User: The target is a bacterial DUF4911 domain-containing protein, and the binder is a nanobody. Where is the site on the target?

Target sequence: MSPSHEKGTAFESSVIAIPPARIAEFKAIIESYDNLATLRTEDPRRHHLRLYFASDQKDTVNQLIESLRERFEIRRLL

Starting nanobody: QVQLVESGGGLVQAGGSLRLSCAASGYISSILSMGWYRQAPGKERELVAGIDSFLGRTYYADSVKGRFTISRDNAKNTVYLQMNSLKPEDTAVYYCAALDLSRRPKLYWGQGTQVTVSS

Expert: It comprises the target's helical stretch from Q57 to R71, plus S32 and the adjoining loop from Y33 to L36. Numbering runs sequentially along each chain, without an antibody scheme. All structures and binding effects here are computed estimates, untested by experiment.

User: Each trial edits the binder and is compared with the best design so far, the reference. Would Y59Q, in CDR2, bind less well than the starting design?

Expert: Yes, less well, according to the prediction. Glutamine replaces an aromatic ring with a flexible amide. Neither design has a reliably modelled position on the target, so contacts cannot explain the result.

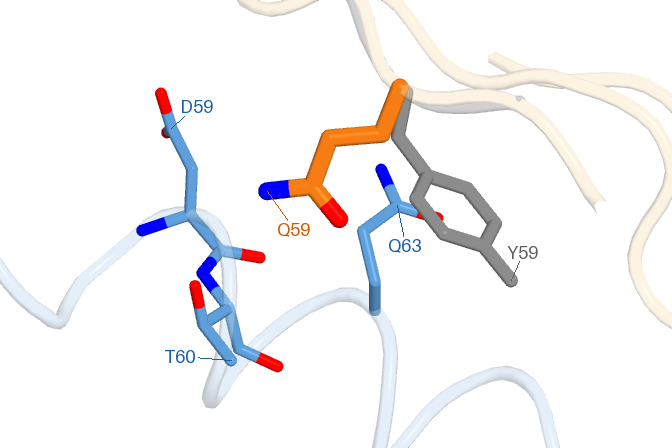
Y59Q near target D59, T60 and Q63, with the old binder laid onto the new pose, the old side chain gray, the new one orange and target residues blue. Only one of the repeated predictions is pictured each time, with dashes for its possible hydrogen bonds; the description keeps to bonds found in a majority of the models.

User: Is G35M in CDR1, with P105S in CDR3, likely to make the binder stickier?

Expert: No, likely less sticky. Methionine adds bulk and serine loosens the backbone, but the binder's placement stays uncertain and neither can be singled out.

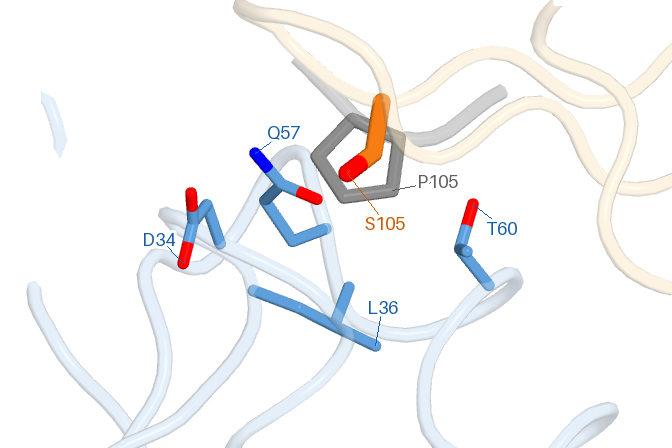
P105S near target D34, L36, Q57 and T60, with the old binder laid onto the new pose.

User: Is binding worse or better with R57K in CDR2 and L107I in CDR3?

Expert: Worse, as modelled. Both edits are conservative, one keeping a positive charge and the other a hydrophobic side chain. There are no dependable contacts to say why the pair suffers.

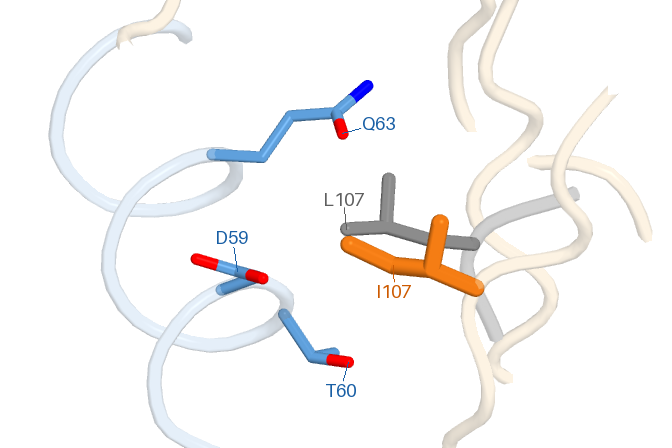
L107I with target D59, T60 and Q63.

User: Characterise the outcome of Y59G in CDR2 with S102N in CDR3.

Expert: Impaired binding is predicted. The binder loses a ring in one loop and gains an amide in the other, and still finds no convincing fit.

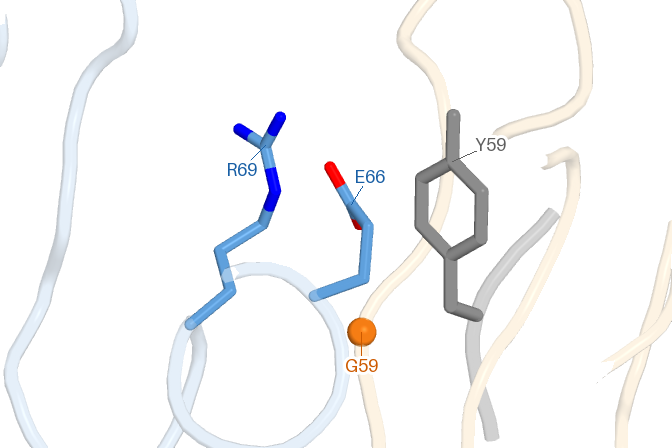
Y59G with target E66 and R69.

User: Would L32F with S33R, both in CDR1, bind less well than the reference?

Expert: Yes, weaker binding is expected. These edits enlarge neighbouring side chains and add a positive charge. With the docking unresolved, crowding is only a guess.

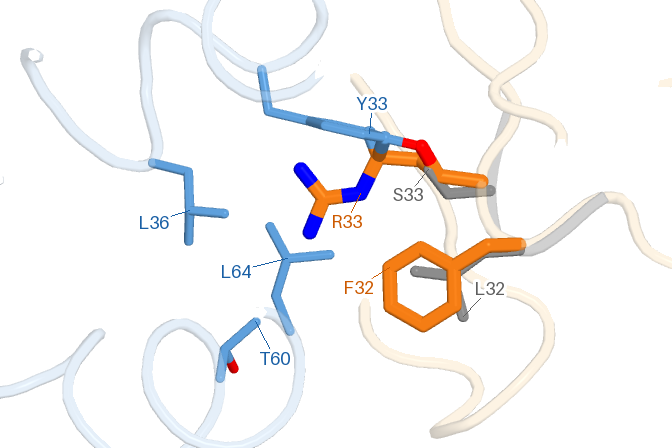
S33R and L32F near target Y33, L36, T60 and L64, with the old binder laid onto the new pose.

User: Are A97R and L101F in CDR3 likely to add stickiness?

Expert: No, they likely reduce it. A long, charged residue enters the base of the loop and an aromatic one its middle, but no trustworthy interface emerges to interpret.

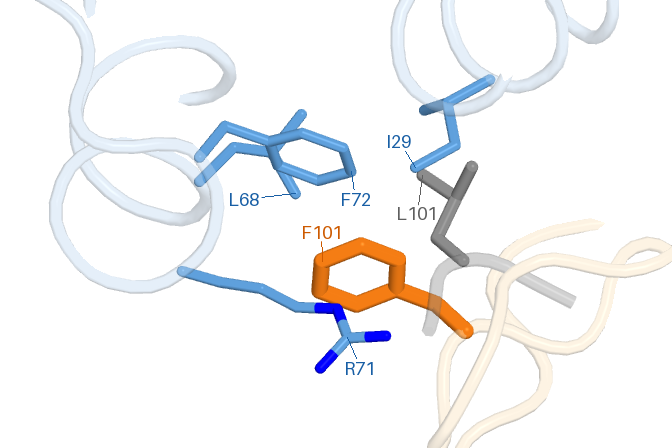
L101F near target I29, L68, R71 and F72, with the old binder laid onto the new pose.

User: Is binding worse or better with Y59L alone?

Expert: Predicted to be worse. Glutamine, leucine and, in a pair, glycine all fall short of this CDR2 tyrosine. That hints that its ring is useful, though none of these models settles where it sits.

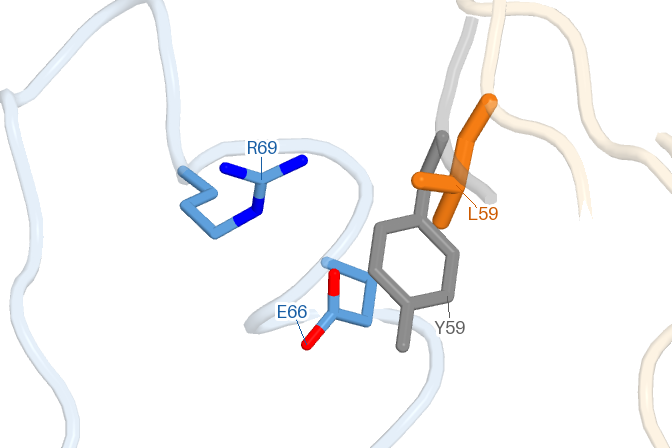
Y59L with target E66 and R69.

User: How would you characterise L107Q in CDR3?

Expert: The computed binding is impaired. Making this position polar may remove useful hydrophobic surface, but the earlier isoleucine pair also falls short, and neither gives reliable contacts.

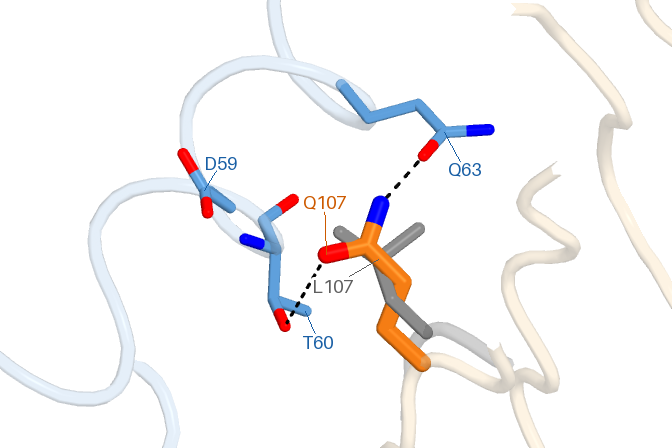
L107Q with target D59, T60 and Q63.

User: Would L101F with P105Y bind less well than the reference?

Expert: Yes, less well in the prediction. Two added rings in CDR3 leave the binding arrangement undefined, so the cause is unclear.

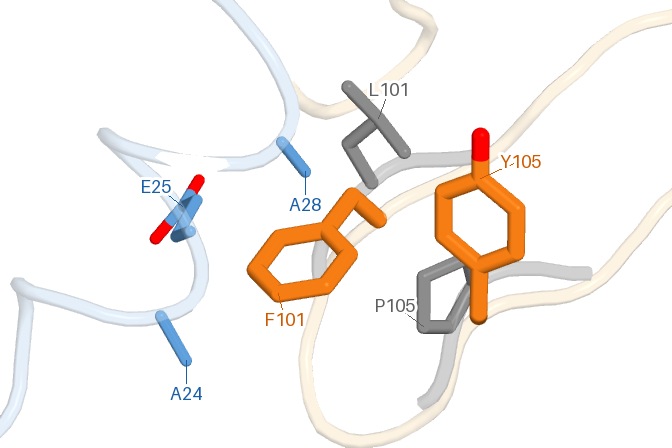
L101F and P105Y near target A24, E25 and A28, with the old binder laid onto the new pose.

User: Is L32P in CDR1, with R103S in CDR3, likely to make it stickier?

Expert: No, likely less sticky. Proline restricts one loop while serine removes a charge from the other, again without a credible placement to explain the effect. The starting design remains the reference, with no edits kept.

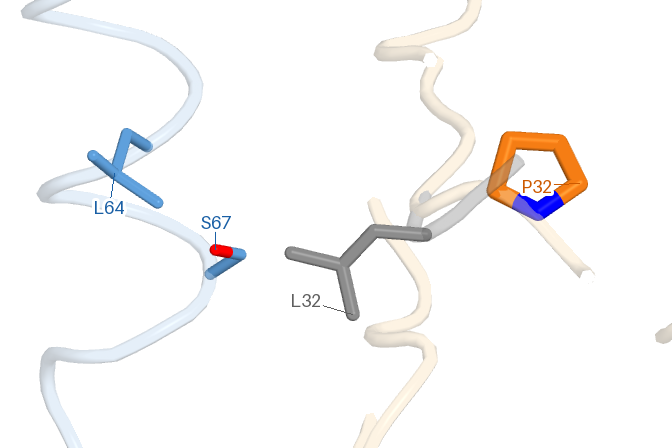
L32P with target L64 and S67.

User: Is binding worse or better with S102G and P105A in CDR3?

Expert: Better, as predicted, and the binder now takes a well-defined position. Its G102 grazes target Y33, while A105 rests against target Y33 and L36.

Glycine and the loss of proline both give the backbone more freedom, which may let the loop settle with alanine's methyl group against that hydrophobic patch. Removing proline is no guarantee, since the pairs containing P105S and P105Y fare worse. Neither edit is isolated, and both enter the new reference.

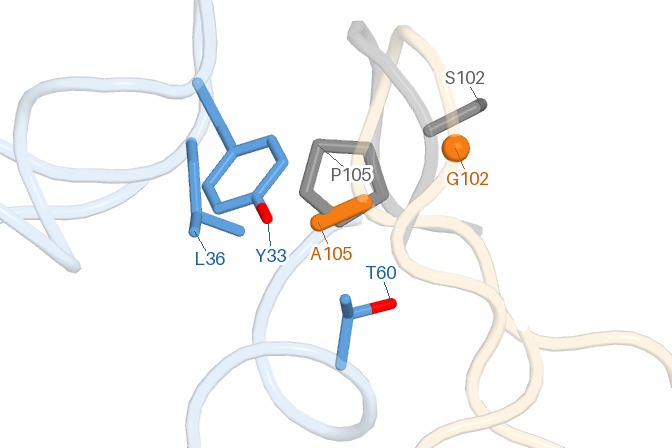
P105A and S102G with target Y33, L36 and T60.

User: Characterise the outcome of M34I in CDR1.

Expert: Improved binding is predicted. Like methionine, isoleucine only brushes target Q63. The gain appears elsewhere, as the backbone of binder A97 forms a hydrogen bond to that glutamine. The stiffer, branched side chain may support the neighbouring structure in a way that aligns this bond. M34I is carried forward.

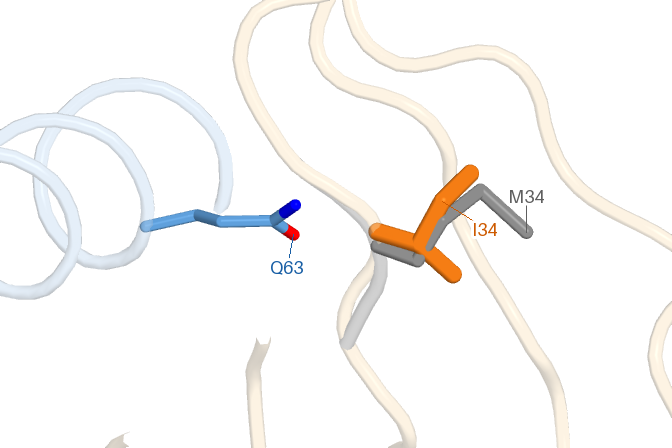
M34I with target Q63.

User: Would G35K in CDR1, with L107V in CDR3, bind less well than this reference?

Expert: Yes, far less well in the model, and the defined placement is lost. In the reference, binder G35 lies just within reach of target Q63, and L107 nestles against target D59, T60 and Q63. Lysine may not fit where there was no side chain, and the shorter valine may not cover leucine's patch. Either or both could be responsible.

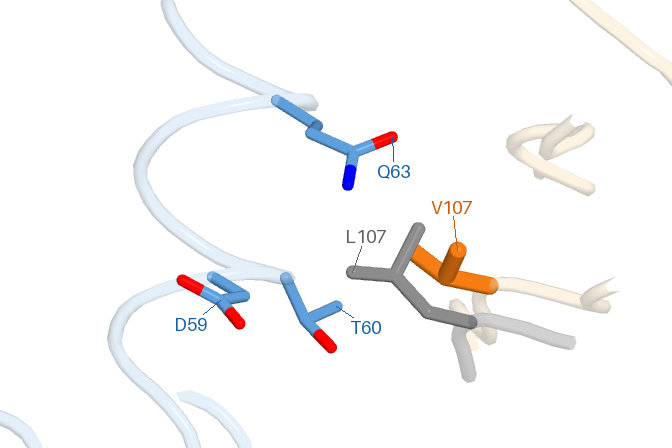
L107V with target D59, T60 and Q63.

User: Are I34H and G35N in CDR1 likely to make the binder stickier?

Expert: No, likely much less sticky. Both original residues lightly contact target Q63, and with the replacements the binder has no reliable position. Histidine may disturb a spot that usually faces the nanobody's core, while asparagine may crowd the interface. Every replacement of G35 so far accompanies a predicted loss, suggesting little room there, although each comes with another edit.

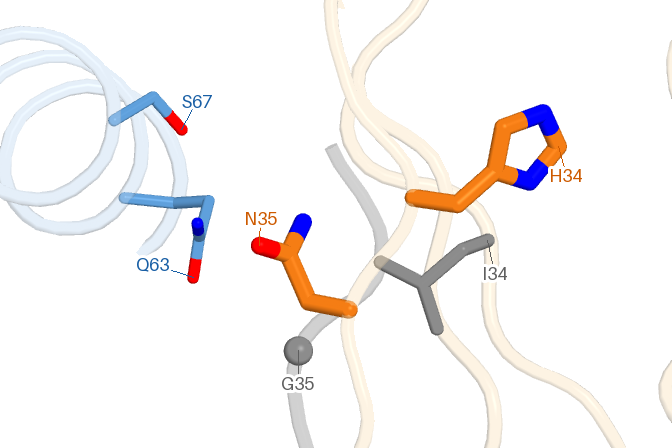
G35N and I34H with target Q63 and S67.

User: Is binding worse or better with T58P in CDR2 and L99F in CDR3?

Expert: Much worse, by prediction, with the docking again uncertain. Binder T58 has no consistent target contact in the reference, whereas L99 fits against target Q63 and L64. A rigid ring may be too large for that spot, but proline could equally distort the CDR2 backbone.

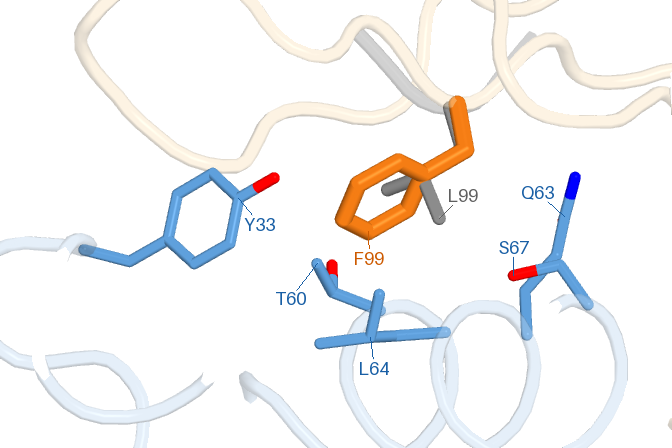
L99F with target Y33, T60, Q63, L64 and S67.

User: Characterise the outcome of L32Y in CDR1 with D100V in CDR3.

Expert: The computed binding improves. Binder Y32 lies against target S67, as leucine does, and position 100 makes no lasting target contact with either residue. The new interactions come from binder R103, which forms a salt bridge and a backbone-to-backbone hydrogen bond with target D34.

Removing the acidic D100 might free R103 or reshape its loop to meet the target's aspartate, but the tyrosine may contribute too. Both edits join the reference.

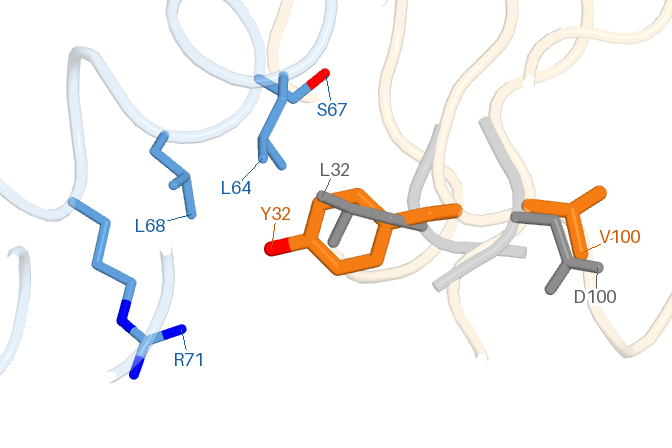
L32Y and D100V with target L64, S67, L68 and R71.

User: Would L55G in CDR2, with K106R in CDR3, bind less well than the reference?

Expert: No, it is expected to bind about as well. Binder position 55 has no regular contact before or after, and arginine at 106 keeps lysine's charge and glancing contact with target T60. Both positions seem peripheral. The reference is unchanged.

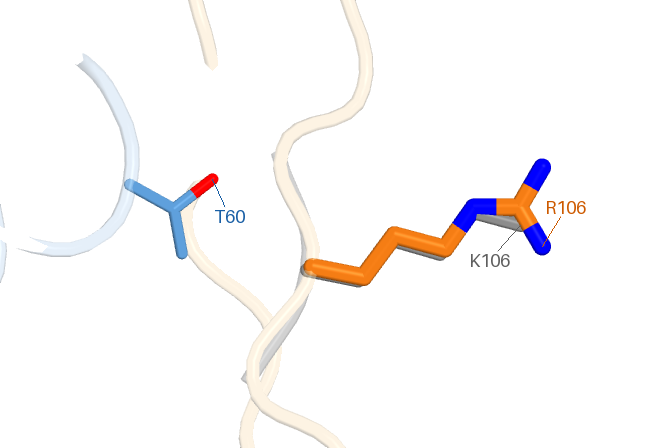
K106R with target T60.

User: Is S33T in CDR1, with R104L in CDR3, likely to make it stickier?

Expert: No, likely less sticky. Binder S33 hydrogen-bonds to target Q63 and S67, with a further backbone bond to Q63. Threonine keeps only the side-chain bond to Q63, perhaps because its extra methyl group shifts the fit.

Meanwhile, binder R104 skims target Y33, D34 and N35, whereas leucine presses against D34, a poor chemical match for an acid. The lost bonds and the lost charge are both plausible costs, and neither edit is kept.

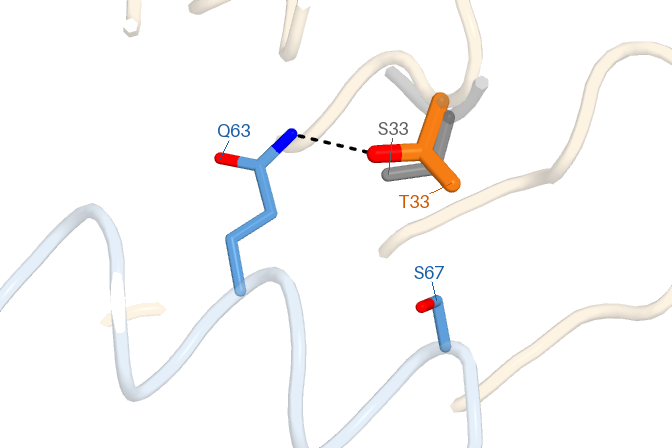
S33T with target Q63 and S67.

User: Is binding worse or better with I34N in CDR1 and T58H in CDR2?

Expert: Worse, in the prediction. Asparagine still brushes target Q63, and binder position 58 trades a faint contact with target E70 for one with R69. More tellingly, binder L47 stops packing against Q63, and the backbone bond from binder A97 to Q63 disappears. That bond arrives with M34I, so losing isoleucine's support is a reasonable explanation, though histidine may share the blame. The reference stands.

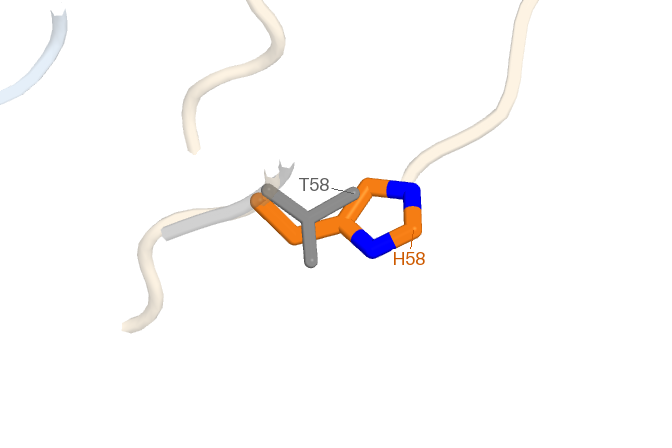
T58H, with no target residue close enough to be drawn.

User: Which design is best overall?

Expert: The one carrying L32Y, M34I, D100V, S102G and P105A. It is predicted to bind far better than the start, with a confidently modelled interface.

Its sequence is: QVQLVESGGGLVQAGGSLRLSCAASGYISSIYSIGWYRQAPGKERELVAGIDSFLGRTYYADSVKGRFTISRDNAKNTVYLQMNSLKPEDTAVYYCAALVLGRRAKLYWGQGTQVTVSS

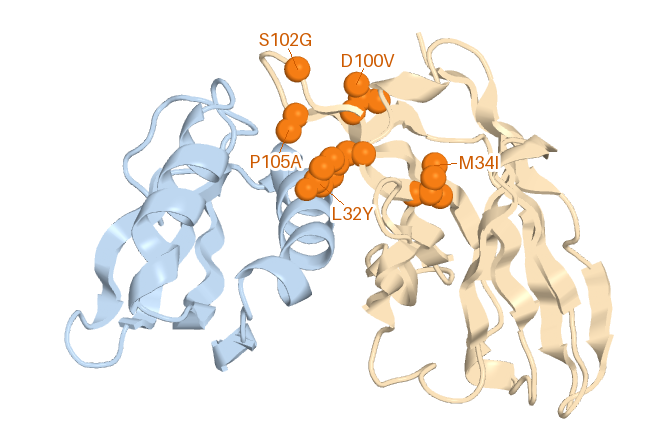
The whole final complex, with the target pale blue, the binder pale orange and the side chains that differ from the start as orange spheres.

User: What does this target want from a binder?

Expert: The predictions favor surrounding target Q63 with both hydrogen bonds and close packing. Binder S33, Y37 and the A97 backbone supply the bonds, while Y37, L47, L99 and L107 pack around it. A small hydroxyl side chain suits binder position 33, which also bonds to target S67, and hydrophobic I34 appears to help indirectly.

Further along the helix, binder Y32, Y59 and R57 lie against target S67, E66 and E70, respectively. The target's hydrophobic surface takes modest aliphatic side chains: binder L99 and L101 on L64, L101 and A105 on Y33, and A105 on L36. Flexible G102 and uncharged V100 accompany that fit, each as part of a pair.

Complementary charges secure the edges. Binder R103 pairs with target D34, and framework residues E44 and R45 pair with target K58 and D59. Framework W109 also packs against target D59, though no trial varies the framework.

The predictions disfavor polar replacements for binder I34, added bulk at G35, S33 or L99, and replacing Y59 or L107, while positions 55 and 106 look tolerant. These cautions rest largely on paired edits or uncertain placements, so they favor preserving the close fit around target Q63 more firmly than they exclude any single residue.